# Designing a nanobody against archaeal Gar1

The target is the archaeal H/ACA RNA-protein complex protein Gar1.

Target sequence: MIFGEKLRLLGRVKNVSHEGKLIVKADFAPAENALVVDGRKRKIGKVIKIFGPVRAPYVAIRPMRGQRALTIIGQELYIPPEGEHGKAKRRDGADRKMSRMQ

Starting nanobody, numbered sequentially along the chain: EVQLVESGGGLVQPGGSLRLSCAASGYTISGDDLGWYRQAPGKGREFVAAISVGGITDYADSVKGRFTISRDNSKNTVYLQMNSLRAEDTAVYYCAALNKRQNYQLYWGQGTQVTVSS

Computed backbone of the complex, before any changes:
């Protein structure tokens, strides 16, 4: 019954930006504002930006208040199923806001 | 100039113990969160242990119960006591300090090799 949903591995935290955001190199793009958790399903933060190569995006995560960033560097972080998908957007060449293509 | 210098690495048999030290110079670590990380050949750098300014500790699952992080602010030093060592603990171990007062400036040591081998 509570064999629970499987979390999708987002990636390992590589660094902390000068603004205190966690930086993960991922192999997929999660949804904007997706919840990010650790392997114990503790809430770590939310996705705020996706950038870099399409096939290997970098994901910036705003940590929860009081989160000890150093304890998260090098840890694997996960996306619950609700936040997995950034796919199915049609590409539209009309206006390239900053955006999300990258 | 800020420096973190690790020491205490070496070759040890499975089941043995080592104590790593990381001494800071060029600033005082008492206001920083401190951590230990490791990197085995061909792998990414992974979290091992951390200790906050207030003394709260956290450990990777793979080392919990075997490793203990501690700090001695009077000696400007962080330690990693490693017990019950296993071959998979073989790696270069790095200490890190996060200086929140300087825009989350993150300092890394140069690393010390730990090799667990029969």
């Amino acid at each position: 019954m509570i064999f629970g949903e499987k979390l999708r591995l987002l990636g390992r935290v590589k660094n902390v930006s000068h603004e205190g955001k966690l930086i993960v190199k991922a192999d997929f793009a999660p949804a904007e504002n997706a919840l990010v958790v650790d392997g114990r399903k503790r809430k770590i933060g939310k996705v705020i930006k996706i950038f870099g190569p399409v096939r290997a995006p970098y994901v910036a995560i705003r940590p929860m208040r009081g989160q000890r960033a150093l304890t998260i560097i090098g840890q694997e972080l996960y996306i619950p199923p609700e936040g997995e998908h950034g796919k199915a957007k049609r590409r539209d060449g009309a206006d390239r806001k900053m955006s999300r293509m990258q | 100039e800020v420096q973190l210098v690790e020491s205490g690495g070496g070759l040890v048999q499975p089941g043995g113990s080592l104590r790593l030290s990381c001494a800071a110079s060029g600033y005082t670590i008492s206001g920083d969160d401190l951590g230990w990380y490791r990197q085995a050949p061909g792998k990414g750098r992974e979290f091992v242990a951390a200790i906050s300014v207030g003394g709260i500790t956290d450990y990777a699952d793979s080392v919990k119960g075997r490793f203990t992080i501690s700090r001695d602010n009077s000696k400007n030093t962080v330690y990693l006591q490693m017990n019950s060592l296993r071959a998979e603990d073989t790696a270069v171990y790095y200490c890190a300090a996060l200086n929140k007062r300087q825009n989350y400036q993150l300092y890394w040591g140069q690393g010390t090799q730990v090799t667990v081998s029969s």

All structures and effects described here come from computing and comparing modelled interfaces, not from measurement.

## The surface around the target's helix

With the starting nanobody as the template, the first step mutates alanine 50 to tyrosine in CDR2, and is predicted to be neutral. Ala50 only grazes target Thr71, whereas the tyrosine ring lies against target Arg68, Leu70 and Thr71. Binder Asn103 also settles against target His18. In exchange, binder Asp33, Asp58 and Leu106 lose their packing on target Leu70, Thr71 and Ile73, respectively. The ring seems to redistribute contact without a net gain, and the template is unchanged.

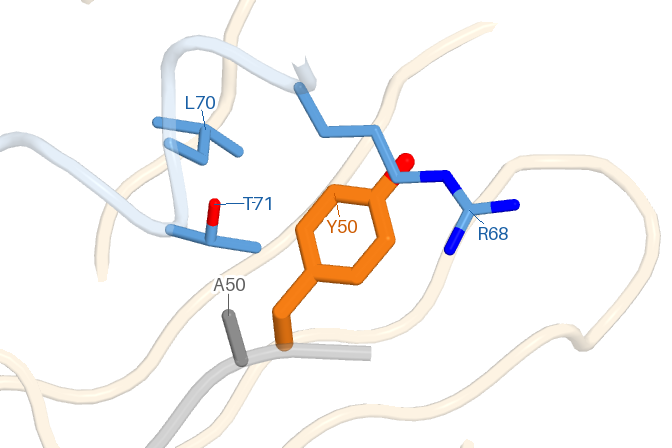
Alanine 50 to tyrosine beside target Arg68, Leu70 and Thr71, with the old side chain in gray, the new one in orange and the target's residues in blue. Here and below, any dashes link polar atoms that lie close in one sampled model; only those that persist from model to model count as bonds in the text.

The next step pairs glycine 35 to alanine in CDR1 with leucine 98 to isoleucine in CDR3, a combination predicted to destabilize the complex. In the template, Leu98 packs against target Leu70 and Gly35 brushes the same residue. The variant cannot be placed reliably on the target. An added methyl group or a shifted branch could crowd Leu70, but the two effects cannot be separated.

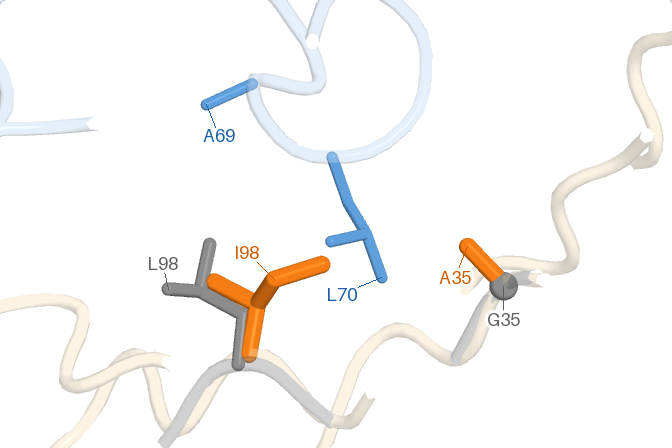
Glycine 35 to alanine and leucine 98 to isoleucine, laid onto the template's pose near target Ala69 and Leu70.

Changing aspartate 33 to glycine together with leucine 34 to proline, both in CDR1, is predicted to be deleterious. Asp33 rests on target Leu70, which Leu34 scarcely reaches, and the variant's binding mode is uncertain. Glycine removes a contacting side chain, while proline restricts the backbone and removes its amide hydrogen. Either might be responsible.

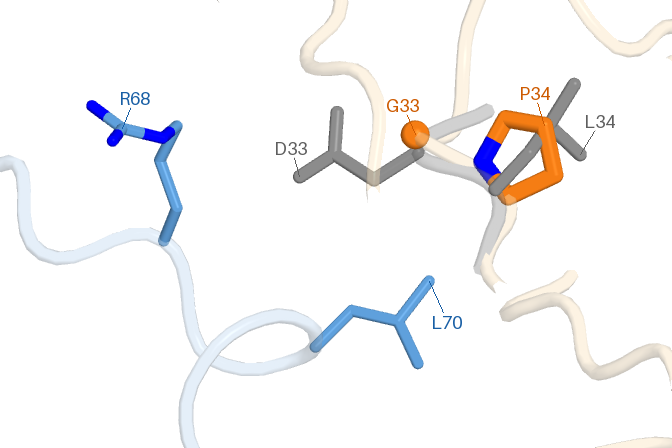
Aspartate 33 to glycine and leucine 34 to proline, overlaid on the template's pose by target Arg68 and Leu70.

A double aromatic substitution, alanine 50 to phenylalanine and leucine 98 to phenylalanine, is predicted to destabilize the complex. The light touch of Ala50 on target Thr71 and the packing of Leu98 on target Leu70 give way to an ill-defined interface. Since tyrosine is tolerated at 50, suspicion leans toward the ring at 98, although neither phenylalanine is tested alone.

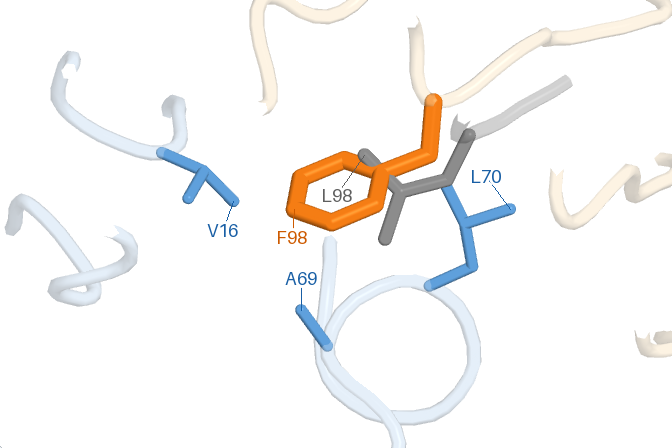
Leucine 98 to phenylalanine, with target Val16, Ala69 and Leu70.

Mutating leucine 34 to methionine is predicted to be neutral. Both side chains are hydrophobic and similar in size, and both make only marginal contact with target Leu70. The template keeps its leucine.

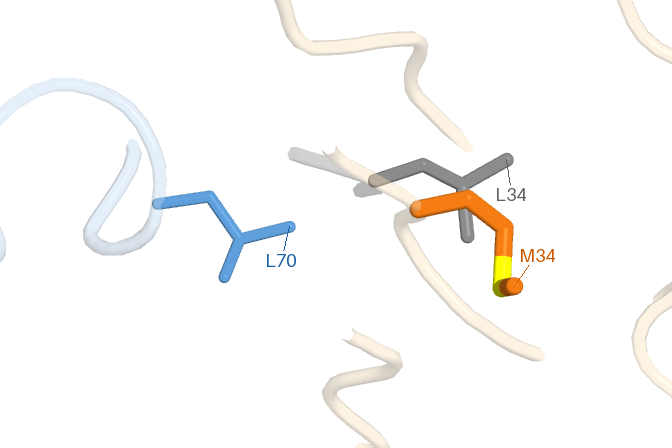
Leucine 34 to methionine near target Leu70.

In CDR3, leucine 106 to valine is predicted to be deleterious. Leu106 lies against target Ile73, a pairing of two aliphatic side chains, and with valine no dependable arrangement emerges. Valine is a carbon shorter and branches nearer the backbone, so it may fall short of Ile73.

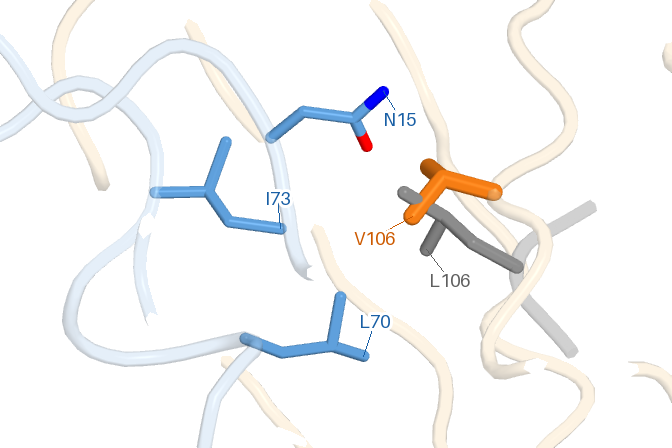
Leucine 106 to valine, with target Asn15, Leu70 and Ile73.

At the base of CDR3, alanine 96 to lysine is predicted to destabilize the complex. Ala96 is just within reach of target Leu70, and the lysine variant has no well-defined position on the target. A long, charged side chain is plausibly hard to accommodate beside this hydrophobic residue.

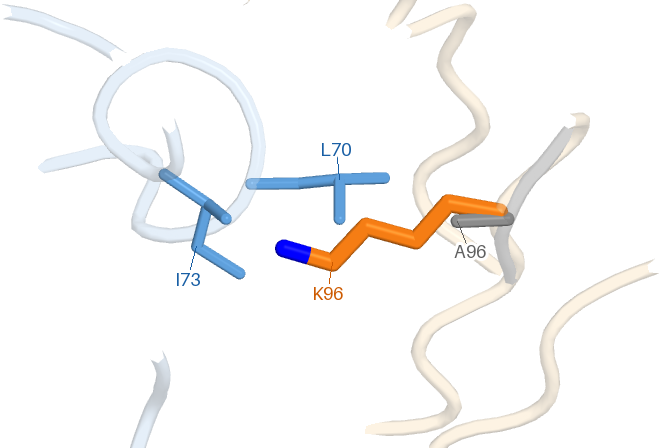
Alanine 96 to lysine, superimposed on the template's pose near target Leu70 and Ile73.

On its own, aspartate 33 to glutamine is predicted to be deleterious. The packing of Asp33 on target Leu70 has no reliable counterpart, because the variant's docking is uncertain. Glutamine is both longer and uncharged. With target Arg68 nearby, the lost negative charge may matter, though this step cannot distinguish charge from length.

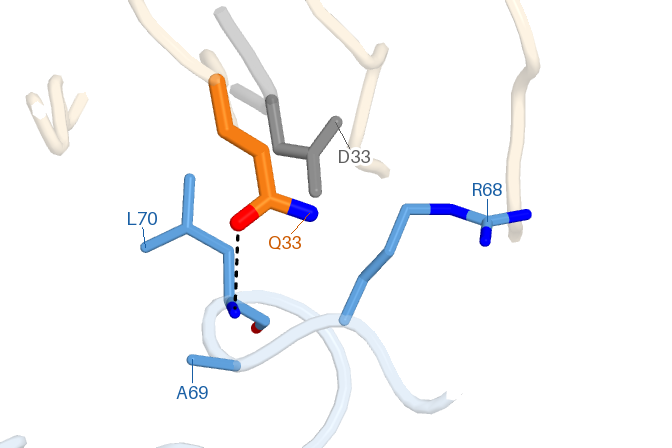
Aspartate 33 to glutamine beside target Arg68, Ala69 and Leu70.

Glycine 35 to threonine is also predicted to destabilize the complex, and leaves the nanobody's placement in doubt. Gly35 approaches target Leu70 without a side chain, so its value may lie in the space it leaves. That reading also fits the earlier variant containing Ala35. The starting nanobody remains the template.

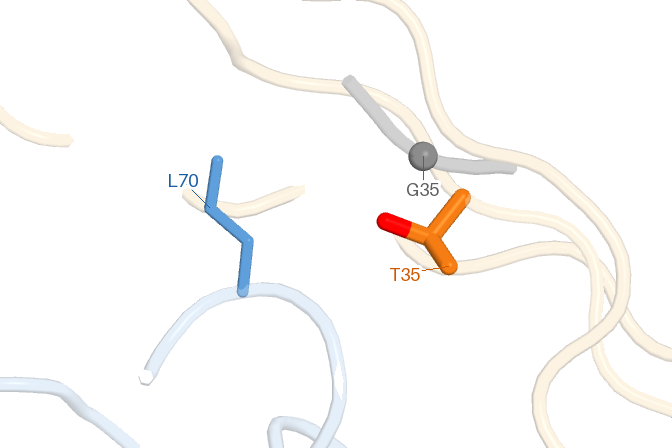
Glycine 35 to threonine next to target Leu70.

## CDR3 and the target's His18 loop

Two CDR3 mutations, alanine 97 to lysine and asparagine 103 to glycine, are together predicted to stabilize the complex. Position 97 has no persistent target contact before or after, and position 103 only skims target His18 in either form. The gain appears next door, where binder Tyr104 forms a backbone-to-backbone hydrogen bond with His18. Glycine's flexibility might let the loop adopt the required shape, but Lys97 could also influence it, so the credit belongs to the pair. Both enter the template.

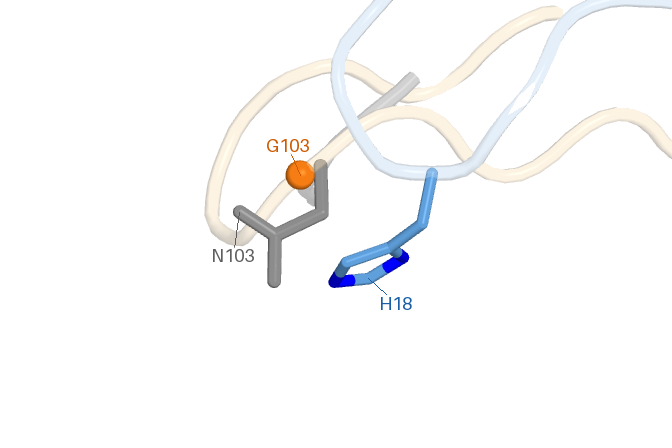
Asparagine 103 to glycine beside target His18.

## CDR1 and CDR2 beside the target's helix

On this new template, leucine 34 to isoleucine is predicted to be beneficial, and it is carried forward. The contacts do not explain the gain, since isoleucine touches target Leu70 as lightly as leucine does. Its branch near the backbone may help set the shape of CDR1 in a way that leucine and methionine do not, although methionine was tested on the earlier template.

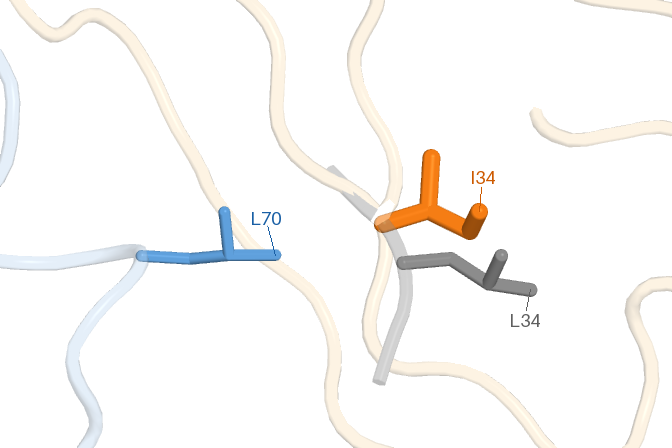
Leucine 34 to isoleucine near target Leu70.

Combining glycine 35 to phenylalanine with aspartate 58 to threonine in CDR2 is predicted to destabilize the complex severely. In the template, Gly35 grazes target Leu70 and Asp58 packs against target Thr71; the variant finds no convincing fit. A bulky ring at 35 would agree with the crowding inferred for alanine and threonine there, but the loss of the carboxylate at 58 may contribute too.

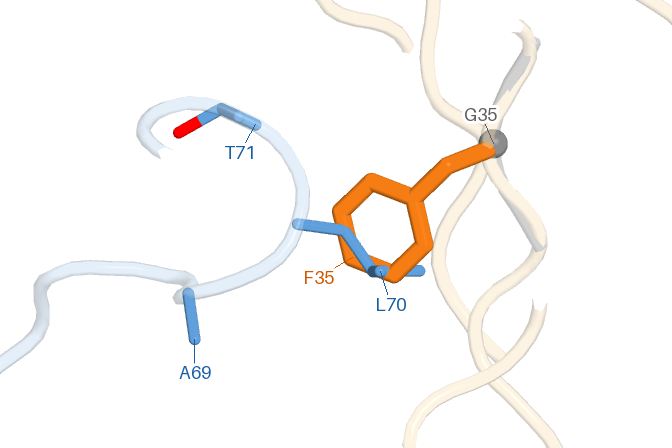
Glycine 35 to phenylalanine, laid onto the template's pose by target Ala69, Leu70 and Thr71.

Isoleucine 56 to aspartate, in CDR2, is predicted to be neutral. Ile56 has only glancing contact with target Arg68, while Asp56 is linked to it by a hydrogen bond involving the backbone. No salt bridge appears despite the opposite charges, and an exposed hydrogen bond may gain little over bonding to water. The template retains Ile56.

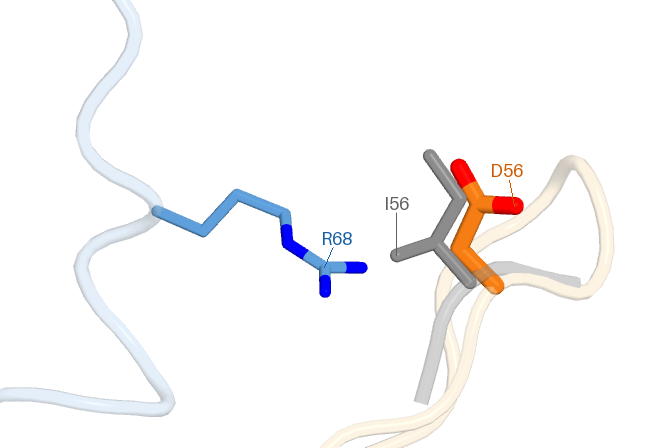
Isoleucine 56 to aspartate beside target Arg68.

Also in CDR2, serine 52 to tryptophan is predicted to be strongly deleterious. The small serine hardly meets target Arg68, and with tryptophan the orientation of the nanobody becomes unreliable. The indole ring probably needs more room than this site offers. A residue with little contact is not necessarily next to empty space.

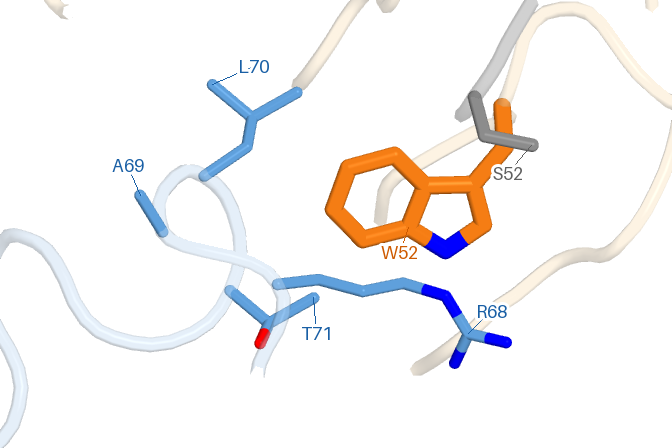
Serine 52 to tryptophan, with target Arg68, Ala69, Leu70 and Thr71.

## CDR3 along target residues 16 to 20

Tyrosine 104 to aspartate is predicted to destabilize the complex greatly. In the template, Tyr104 lies across target Val16, His18, Glu19 and Gly20, and its backbone is hydrogen-bonded to that of His18. None of this can be established for the variant. Aspartate gives up the broad aromatic surface and may also be repelled by Glu19.

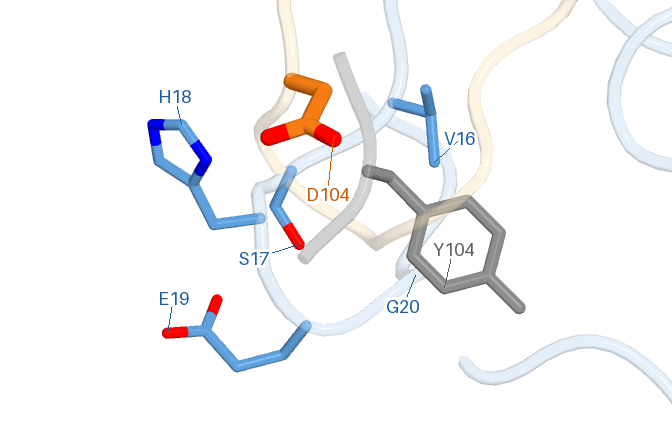
Tyrosine 104 to aspartate, overlaid on the template's pose along target Val16 to Gly20.

When leucine 98 to methionine accompanies tyrosine 104 to valine, the result is predicted to be strongly deleterious. This step alters both the packing on target Leu70 and that on the His18 loop, and yields no trustworthy model of the complex. Valine is hydrophobic but would cover far less of the loop than tyrosine. Methionine's share of the loss is unknown.

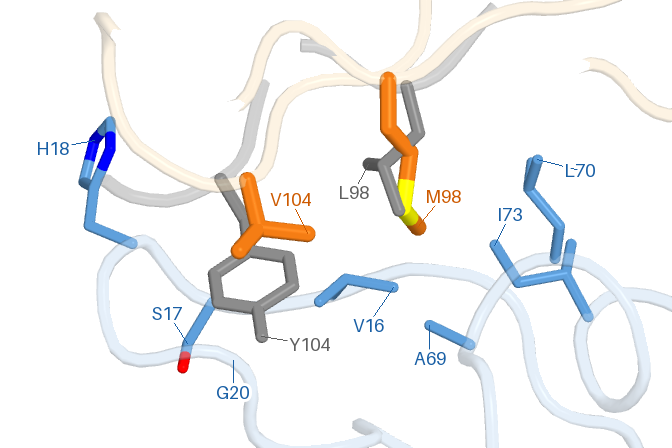
Tyrosine 104 to valine and leucine 98 to methionine, with target residues including Val16, His18, Gly20 and Leu70.

Tyrosine 104 to glutamine is likewise predicted to destabilize the complex sharply, again without a settled binding mode. Glutamine is uncharged, so repulsion from target Glu19 cannot be the general explanation at this position. Aspartate, valine and glutamine all have a backbone capable of bonding to target His18, but all lack the ring. The ring's packing probably holds that backbone in place, and Tyr104 stays in the template.

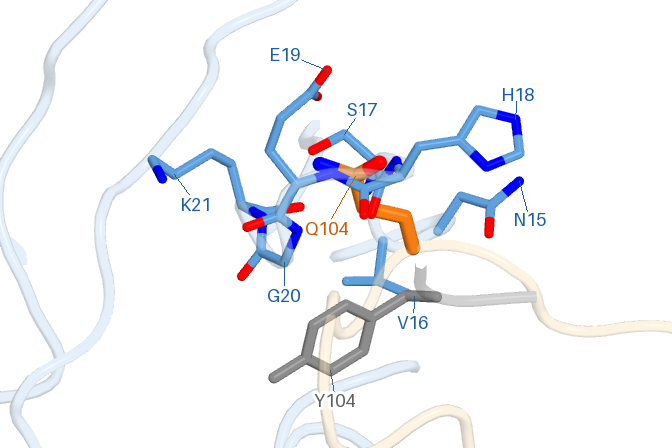
Tyrosine 104 to glutamine, superimposed on the template's pose along target Asn15 to Lys21.

## Position 33 of CDR1

Mutating aspartate 33 to glutamate is predicted to stabilize the complex, and the template takes this mutation. Asp33 packs on target Leu70. Glu33 preserves that contact, and also packs against target Arg68 and forms a salt bridge with it. The extra methylene appears to bring the carboxylate within reach of the arginine. Glutamine, of similar length but uncharged, was predicted to be deleterious on the starting template, which suggests that reach helps only when it carries the charge.

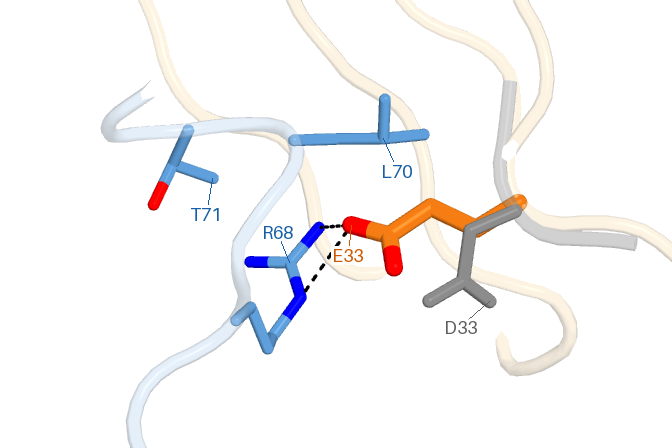
Aspartate 33 to glutamate, with target Arg68, Leu70 and Thr71.

## The complex as a whole

The resulting template is the best design overall. It carries Glu33, Ile34, Lys97 and Gly103, has a confidently modelled interface, and is predicted to form a much more stable complex than the starting nanobody.

Final sequence: EVQLVESGGGLVQPGGSLRLSCAASGYTISGDEIGWYRQAPGKGREFVAAISVGGITDYADSVKGRFTISRDNSKNTVYLQMNSLRAEDTAVYYCAKLNKRQGYQLYWGQGTQVTVSS

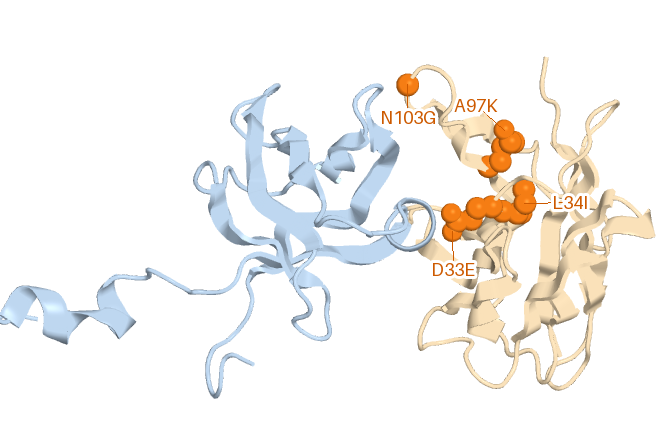
The whole final complex, with the target in pale blue, the binder in pale orange and the side chains that differ from the start as orange spheres.

## What Gar1 wants from a binder

The predictions favor a hydrophobic surface around target Leu70 and Ile73. Binder Leu98 packs on Leu70 and Leu106 on Ile73, and no variant replacing either leucine is favored, although position 98 is only changed alongside other mutations. Framework aromatics complete this surface, but are never varied. Tyr37 hydrogen-bonds to the backbone of Leu70 and joins Trp108 against Ile73, while Phe47 covers target Leu70, Thr71, Gly74 and Gln75 and shares a backbone hydrogen bond with Gly74.

Around this core, the models favor acidic side chains that can reach the target's arginines. Binder Glu33 and Asp58 form salt bridges with Arg68, and Asp61 forms one with Arg40, which also has the like-charged binder Lys64 nearby. At the target's His18 loop, the predictions favor tyrosine at binder position 104, with its ring laid flat and its backbone paired with His18. Lys97 with Gly103, and Ile34, appear to help indirectly.

The predictions argue against enlarging binder Gly35, placing tryptophan at 52 or lysine at 96, shortening Leu106, removing the charge at 33, or giving up the ring at 104. They favor keeping small residues where space seems tight, and choosing a contacting side chain for its reach as well as its chemistry.